# Stepwise mutation of a minibinder against a CoA-binding domain protein

The target is a CoA-binding domain-containing protein from Pseudomonadota.

Target sequence: MTDQTSNKDLTAILTTNRRIALVGASAKPDRPSYGVMKFLLNHGYEVIPVNPTLAGTEIHGRRVVATLAEAAPFDMLDLFRRPTEVLAPVREAIQLGAKTIWMQLGVINEDAAHEAENAGLTVIMNRCPAIEIPRLHISGPTP

Starting binder: SEEEEQRNKEEDLRLHFRFVGVQNELKKKGASIEELKKVIREFRAKAKTEETKEALDGYYAKLN

In silico complex, binder last:
């Protein structure tokens, strides 16, 4: 599924999507979302961490919001959630006008992907922008 | 297997972040371009996935 997304399409997504709502944010350094969030911030993306439990605290100097709606508007939903738990945030991102759903490594949900695609969104599954950005020679988003 | 491939991707993401940390420390200490390239080659040898090897090649290319 995600292996069919071309390098050209991945580059277009990562250069045009600047504001990222990151669901499954963590303050624990050994969690993938922690390192990926820092990586994205260092490459010029505006990352809004979403985690109801951590709301009001900071991760990498960014205030954590409780809900996806509080992160709106955003270009990309970046999902660090179990595959069985992605449909609800995907539906919410569709309603909030997102352009892209990005499901991280190990996150694959075909039903959620089909709903987003039918609504006109671009979907990436089982990939990580921290790997794709250097692999594709991407500097970051363009204005 | 699919599980092994998935585990390799996840392990390589952690390898990538260790690499970034090492490179940042070397740059702070004024390491030469040659030393930075050597570290990239060492991490590339440890990577298990083509995607991570290609990402490390991307870092290498930026030093030229």
């Amino acid at each position: 599924m995600t292996d069919q997304t071309s390098n050209k399409d991945l580059t277009a997504i990562l250069t045009t999507n600047r504001r990222i709502a990151l669901v499954g944010a963590s303050a624990k350094p050994d969690r993938p979302s922690y390192g990926v969030m820092k990586f994205l911030l260092n490459h010029g993306y505006e990352v809004i961490p979403v985690n109801p439990t951590l709301a009001g605290t900071e991760i990498h100097g960014r205030r954590v919001v409780a809900t996806l709606a509080e992160a709106a508007p955003f270009d990309m939903l970046d999902l660090f959630r179990r595959p069985t738990e992605v449909l609800a945030p995907v539906r919410e991102a569709i309603q909030l006008g997102a352009k892209t759903i990005w499901m991280q490594l190990g996150v694959i949900n075909e039903d959620a992907a089909h709903e987003a695609e039918n609504a006109g969104l671009t979907v990436i599954m089982n990939r990580c922008p921290a790997i794709e950005i250097p692999r594709l020679h991407i500097s970051g988003p363009t204005p | 297997s699919e599980e092994e491939e998935q585990r390799n991707k996840e392990e390589d993401l952690r390898l990538h972040f260790r690499f970034v940390g090492v490179q940042n420390e070397l740059k702070k200490k004024g390491a030469s371009i040659e030393e930075l390239k050597k570290v990239i080659r060492e991490f590339r040898a440890k990577a298990k996935t083509e995607e991570t090897k290609e990402a490390l090649d991307g870092y290498y290319a930026k030093l030229n």

All structures and outcomes here come from computational prediction, and none is an experimental measurement.

## Helix 1 and the target's L105 region

Step 1 introduces L13Q, G21N and E54Q into the binder, and predicted affinity increases. In helix 1, L13 lies against target L105, C128 and I131, whereas Q13 keeps only L105. In helix 3, Q54 stays beside target R135 but gives up the glutamate's salt bridge, and N21 makes no lasting contact. Binder K9 gains a hydrogen bond to target T2, but the contacts, mostly losses, do not readily explain the gain. This variant becomes the parent, the design that further mutations are made on and compared with.

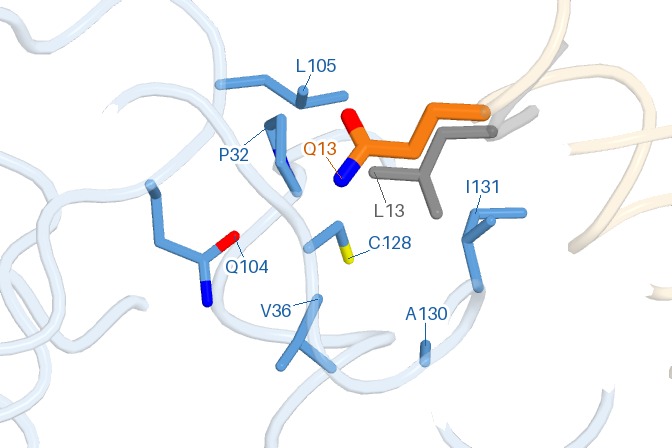
L13Q near target L105, C128 and I131, with the old side chain in gray, the new one in orange and target residues in blue. These views use one predicted model apiece and draw its polar contacts as dashes; some don't hold up in repeat predictions, and the text doesn't count them.

Step 2 tries Q6N, K9F and E10D, which together are predicted to be harmless but no improvement. The binder docks differently, losing the hydrogen bonds from Q6 to target N126 and from K9 to target T2. Instead, F9 rests against target R82, P83 and V107, and D10 forms a salt bridge with target R31. The new contacts may roughly offset the old, and the parent stays.

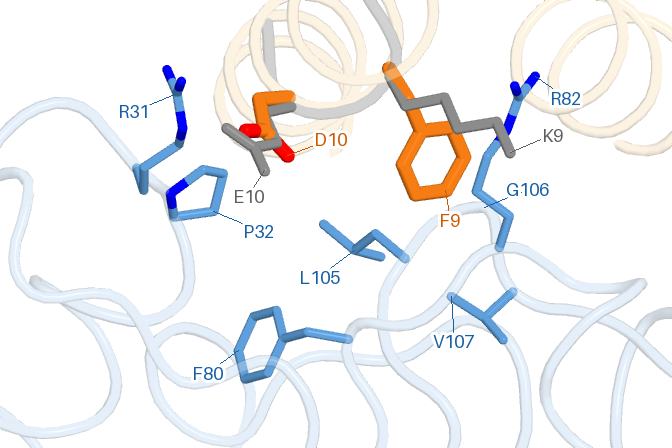
K9F and E10D near target R31, P32, R82 and V107, with the old binder overlaid on the new pose.

Step 3 combines E10K with the reversions Q13L and Q54E, and is strongly disfavored by the calculation. E54 recovers its salt bridge to target R135, but L13 reaches only target L105, and K10 finds no steady partner. The binder moves, breaking the hydrogen bonds of its Q6 and K9. Restoring the salt bridge is evidently not enough to compensate, and the set is dropped.

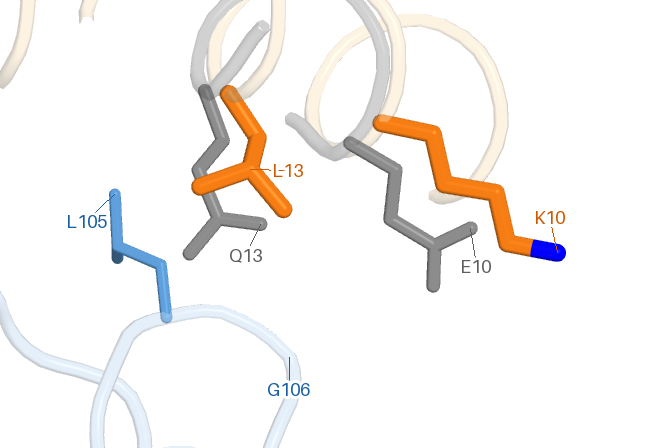
Q13L and E10K near target L105 and G106, with the old binder overlaid on the new pose.

## The middle of helix 1 and its neighbors

Step 4 pairs F17L with Q54R and is expected to reduce affinity greatly. In the parent, F17 covers target G35, V36 and A130, and Q54 lies against target R135. The variant cannot be placed reliably, so there are no new contacts to read. Repulsion between R54 and the target's arginine is a plausible cause, though the pair cannot be separated here. Neither mutation is kept.

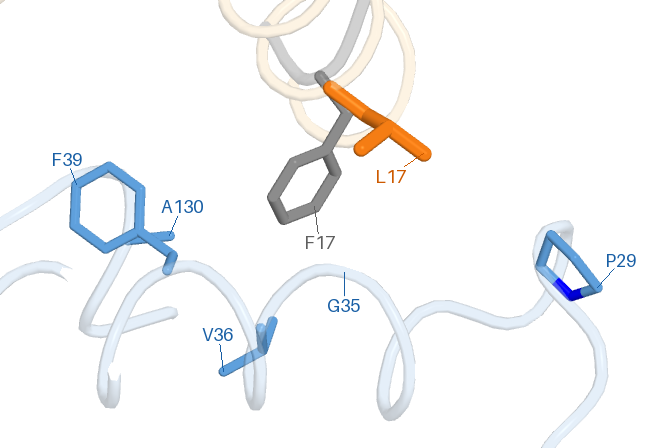
F17L near target G35, V36 and A130, with the variant overlaid on the parent's pose.

With H16F and T52V in step 5, predicted affinity decreases sharply. F16 keeps the histidine's contacts with target A130 and I131 but loses target F39, while V52, like the threonine, only grazes target I131. The binder slides, bringing its F17 onto target P32 and L105 and undoing the hydrogen bonds of its Q6 and K9. That displacement may outweigh the added hydrophobicity. The parent is unchanged.

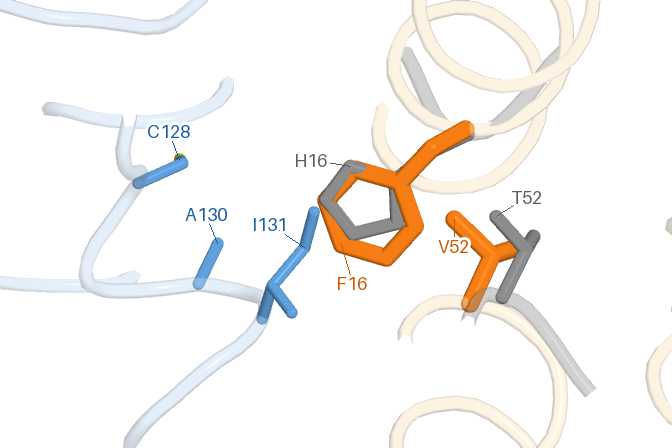
H16F and T52V near target C128, A130 and I131, with the old binder overlaid on the new pose.

Step 6, with K9R, E10D and E51V, is predicted to be harmful. The binder adopts another orientation, in which D10 pairs with target R31, as in step 2. This time position 9 brings a positive charge close to target R82, where phenylalanine brought none, which may explain part of the difference. V51 also leaves target R135 for target G106. The variant is set aside.

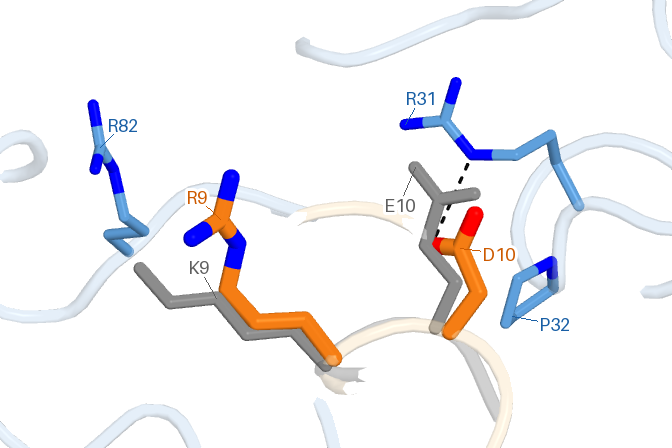
K9R and E10D near target R31, P32 and R82, with the old binder overlaid on the new pose.

Step 7 makes F17L, F43Y and T52V, a combination expected to enhance affinity. L17 keeps target G35 and V36 and exchanges A130 for P32, and V52 now sits properly against target I131. Binder Q13 gains target P32 and I131, and binder V20 reaches target F39. Position 43, in helix 2, has no stable target contact before or after. The smaller leucine may let helix 1 settle closer, although no mutation can be credited alone. Its acceptance here also casts suspicion on Q54R in step 4. This is the new parent.

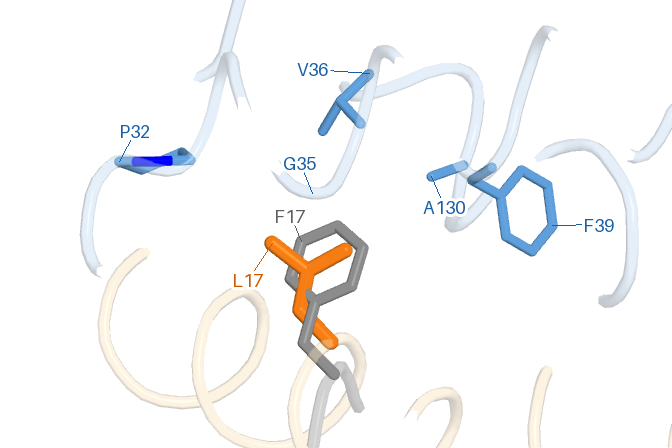
F17L near target P32, G35, V36, F39 and A130.

## Helix 3 and the target's R135

Step 8 brings in E10R, E51M and Q54N, and the calculation strongly disfavors them. M51 turns to the hydrophobic target residues L105 and I131, taking an acidic side chain away from target R135. N54 still touches that arginine, while R10 has no consistent contact. Binder K9, V52 and A55 lose target L105, I131 and R135, respectively, so methionine may be displacing useful packing. None of these mutations is retained.

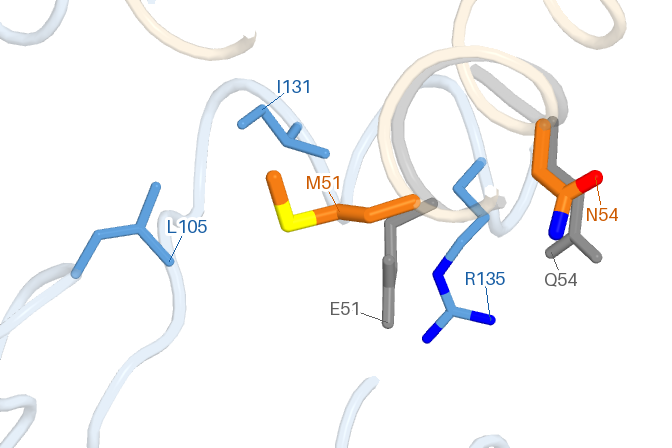
E51M and Q54N near target L105, I131 and R135.

## Binder positions 17 and 59 and the surrounding face

In step 9, E2P, E10I and L17P cause a large decrease in predicted affinity. Positions 2 and 10 go from marginal contact to nothing steady. P17 holds target P32 but loses G35 and V36, and binder H16 loses target F39. Proline lacks the backbone NH that a helix needs, so it probably distorts helix 1 as well as covering less surface. The parent stands.

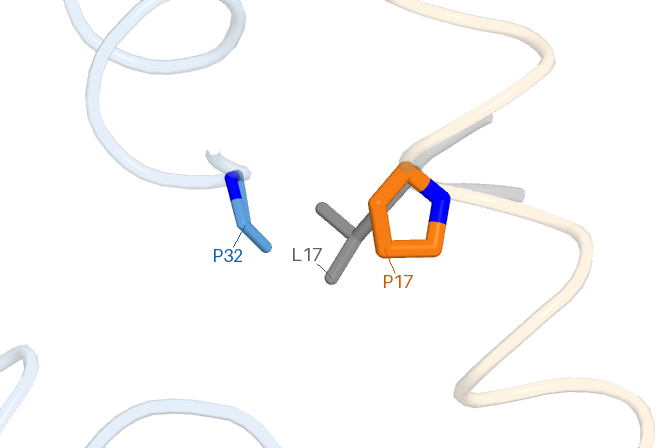
L17P beside target P32, with the old binder overlaid on the new pose.

Step 10 tests E2D, L17M and Y59L, which are predicted to be very harmful. M17 leaves target P32, G35 and V36 for target C128, suggesting that hydrophobicity alone cannot replace leucine's branched shape. In helix 3, L59 keeps the tyrosine's contact with target P134 and adds target F39, which binder H16 loses. D2 makes no lasting contact. The variant is discarded.

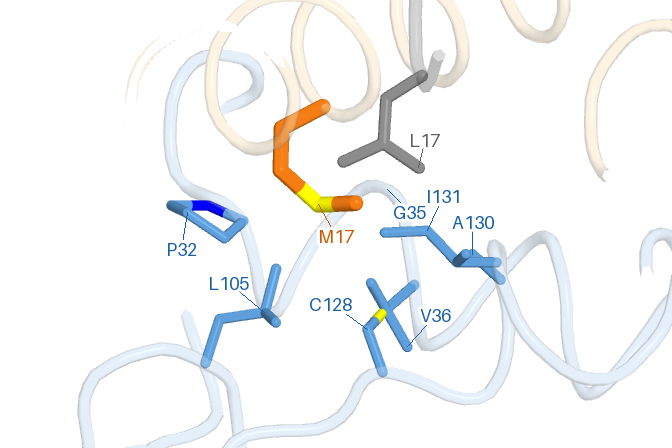
L17M near target P32, G35, V36 and C128.

The mutations of step 11 are K9R, L17A and Y59F, and they are expected to reduce affinity markedly. A17 reaches only target P32, and R9 leaves target L105. F59 touches target F39 as well as P134, but the binder is displaced, and its Q6 no longer hydrogen-bonds to target N126. Alanine may be too short to fill leucine's place. These mutations are not carried forward.

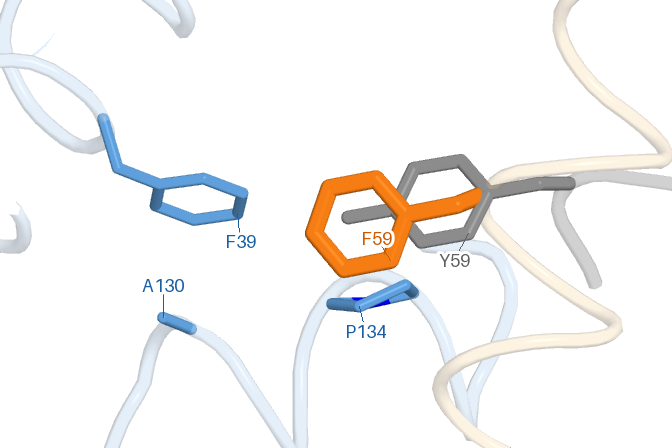
Y59F near target F39, A130 and P134.

Step 12 applies L17K, E51R and A55I, and predicted affinity decreases steeply. No trustworthy docking emerges, so only the parent's contacts offer clues. Lysine would put a charge on the nonpolar target patch of P32, G35 and V36, and R51 would face target R135. Isoleucine might also crowd target P134 and R135, where A55 fits. The parent is kept.

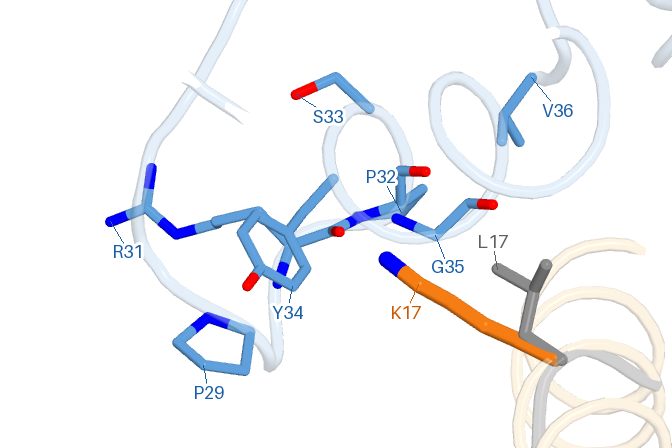
L17K near target P32, G35 and V36, with the variant overlaid on the parent's pose.

K9L, L17R and Y59Q make up step 13, which is heavily disfavored by the calculation. The binder sits in a different arrangement, with L9 against target R82, G106 and V107. R17 abandons leucine's patch and only brushes target A130 and I131, while Q59 loses target P134. Making these nonpolar contact sites charged or polar is a likely cause, and the set is rejected.

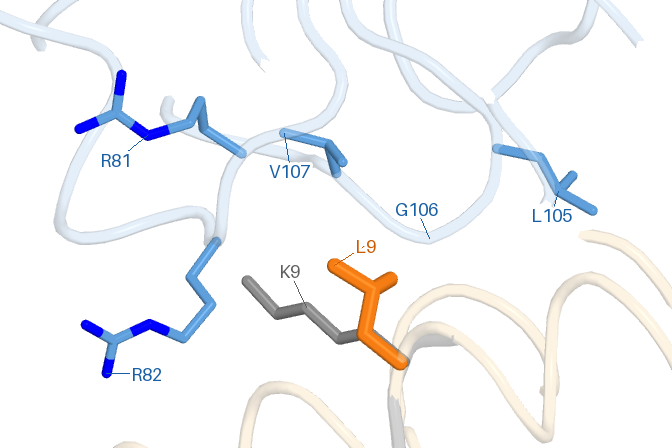
K9L near target R82, G106 and V107, with the old binder overlaid on the new pose.

For step 14, Q13R, A55P and Y59K, the prediction is a large drop in affinity. The complex is too uncertain to assign contacts. In the parent, Q13 lies among target P32, L105 and I131, and both A55 and Y59 meet target P134. Positive charges may suit those surfaces poorly, and proline could disrupt helix 3. The parent again stays.

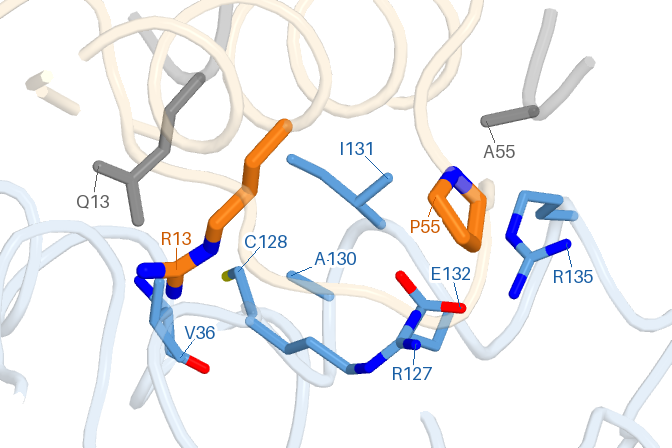
Q13R and A55P near target C128, I131 and R135, with the variant overlaid on the parent's pose.

## Position 16 and the target's A130, I131 and P134

Step 15 makes H16F and N24D, which are predicted to be helpful. F16 keeps target A130 and I131 and trades F39 for P134, while binder A55 gains target I131. A nonpolar ring plausibly suits this patch better than histidine. D24 only skims target K38 and N42, though its charge may complement the lysine. H16F and T52V are now together, as in step 5, so their value seems to depend on the other mutations, perhaps F17L. The variant becomes the parent.

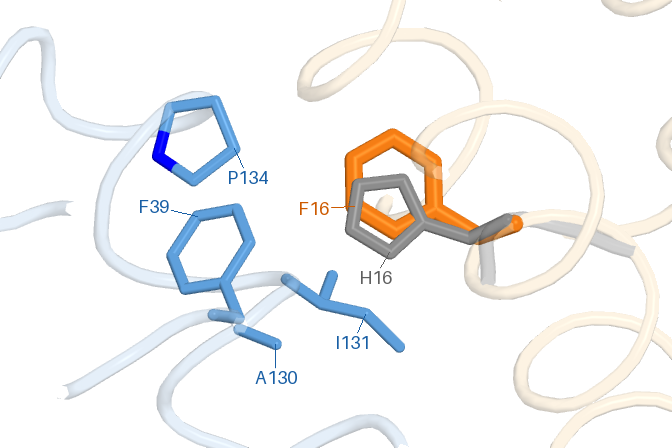
H16F near target F39, A130, I131 and P134.

Step 16 introduces Q6E, F16M and Q54M, and is expected to reduce affinity substantially. E6 loses the hydrogen bond to target N126, possibly because a carboxylate cannot donate one as an amide can. M16 retains target I131 but not A130 or P134, and M54 remains beside target R135. The binder also moves, taking its K9 off target L105. The parent is retained.

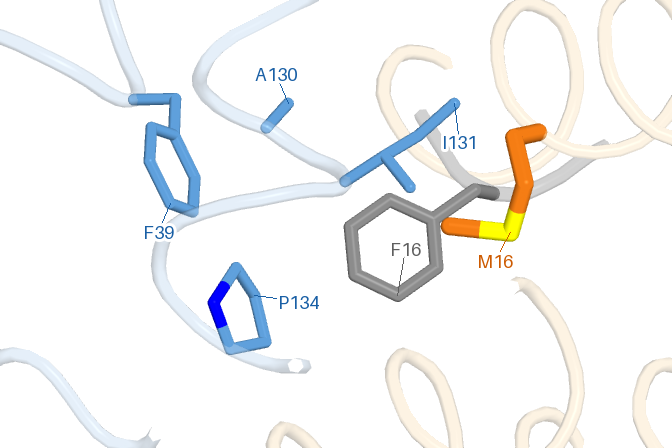
F16M near target F39, A130, I131 and P134.

## What the target asks of a binder

The best design overall comes from step 15 and carries L13Q, H16F, F17L, G21N, N24D, F43Y, T52V and E54Q. Its interface is modelled with confidence, and its predicted affinity is far above that of the starting binder.

Final binder: SEEEEQRNKEEDQRLFLRFVNVQDELKKKGASIEELKKVIREYRAKAKTEEVKQALDGYYAKLN

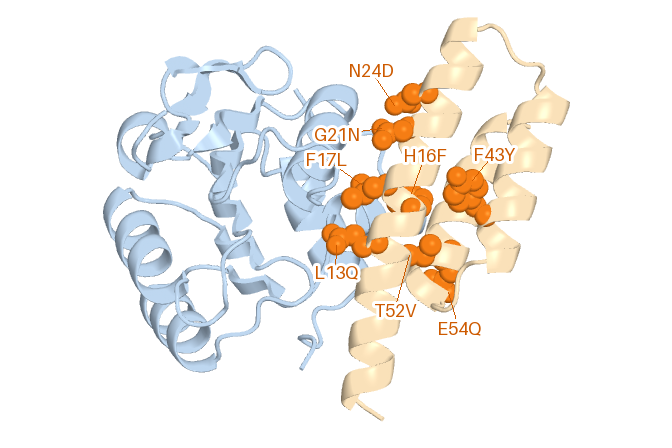
The final complex, with the target in pale blue, the binder in pale orange and the side chains that differ from the start as orange spheres.

Every step changes several residues, so the preferences at single positions are inferences. On helix 1, the predictions favor a nonpolar center: leucine at 17 against target P32, G35 and V36, phenylalanine at 16 against target A130, I131 and P134, and valine at 20 against target F39. They favor a neutral glutamine at 13, among target P32, L105, C128 and I131. Nearer the N-terminus, polar Q6 and K9 hydrogen-bond to target N126 and T2, and K9 also leans on target L105.

On helix 3, the predictions favor compact V52 and A55 against target I131 and the ring of Y59 against target P134. Target R135 is best matched by acidic E51 and neutral Q54, with no need for a salt bridge from position 54.

The calculation disfavors combinations that put a positive charge near target R135 or R82 or on the nonpolar patches, or a proline inside a contacting helix. It also disfavors those that shrink L17 or swap L17 or F16 for methionine. New contacts gained by moving the binder do not raise predicted affinity when they cost the ones that hold helix 1 in place.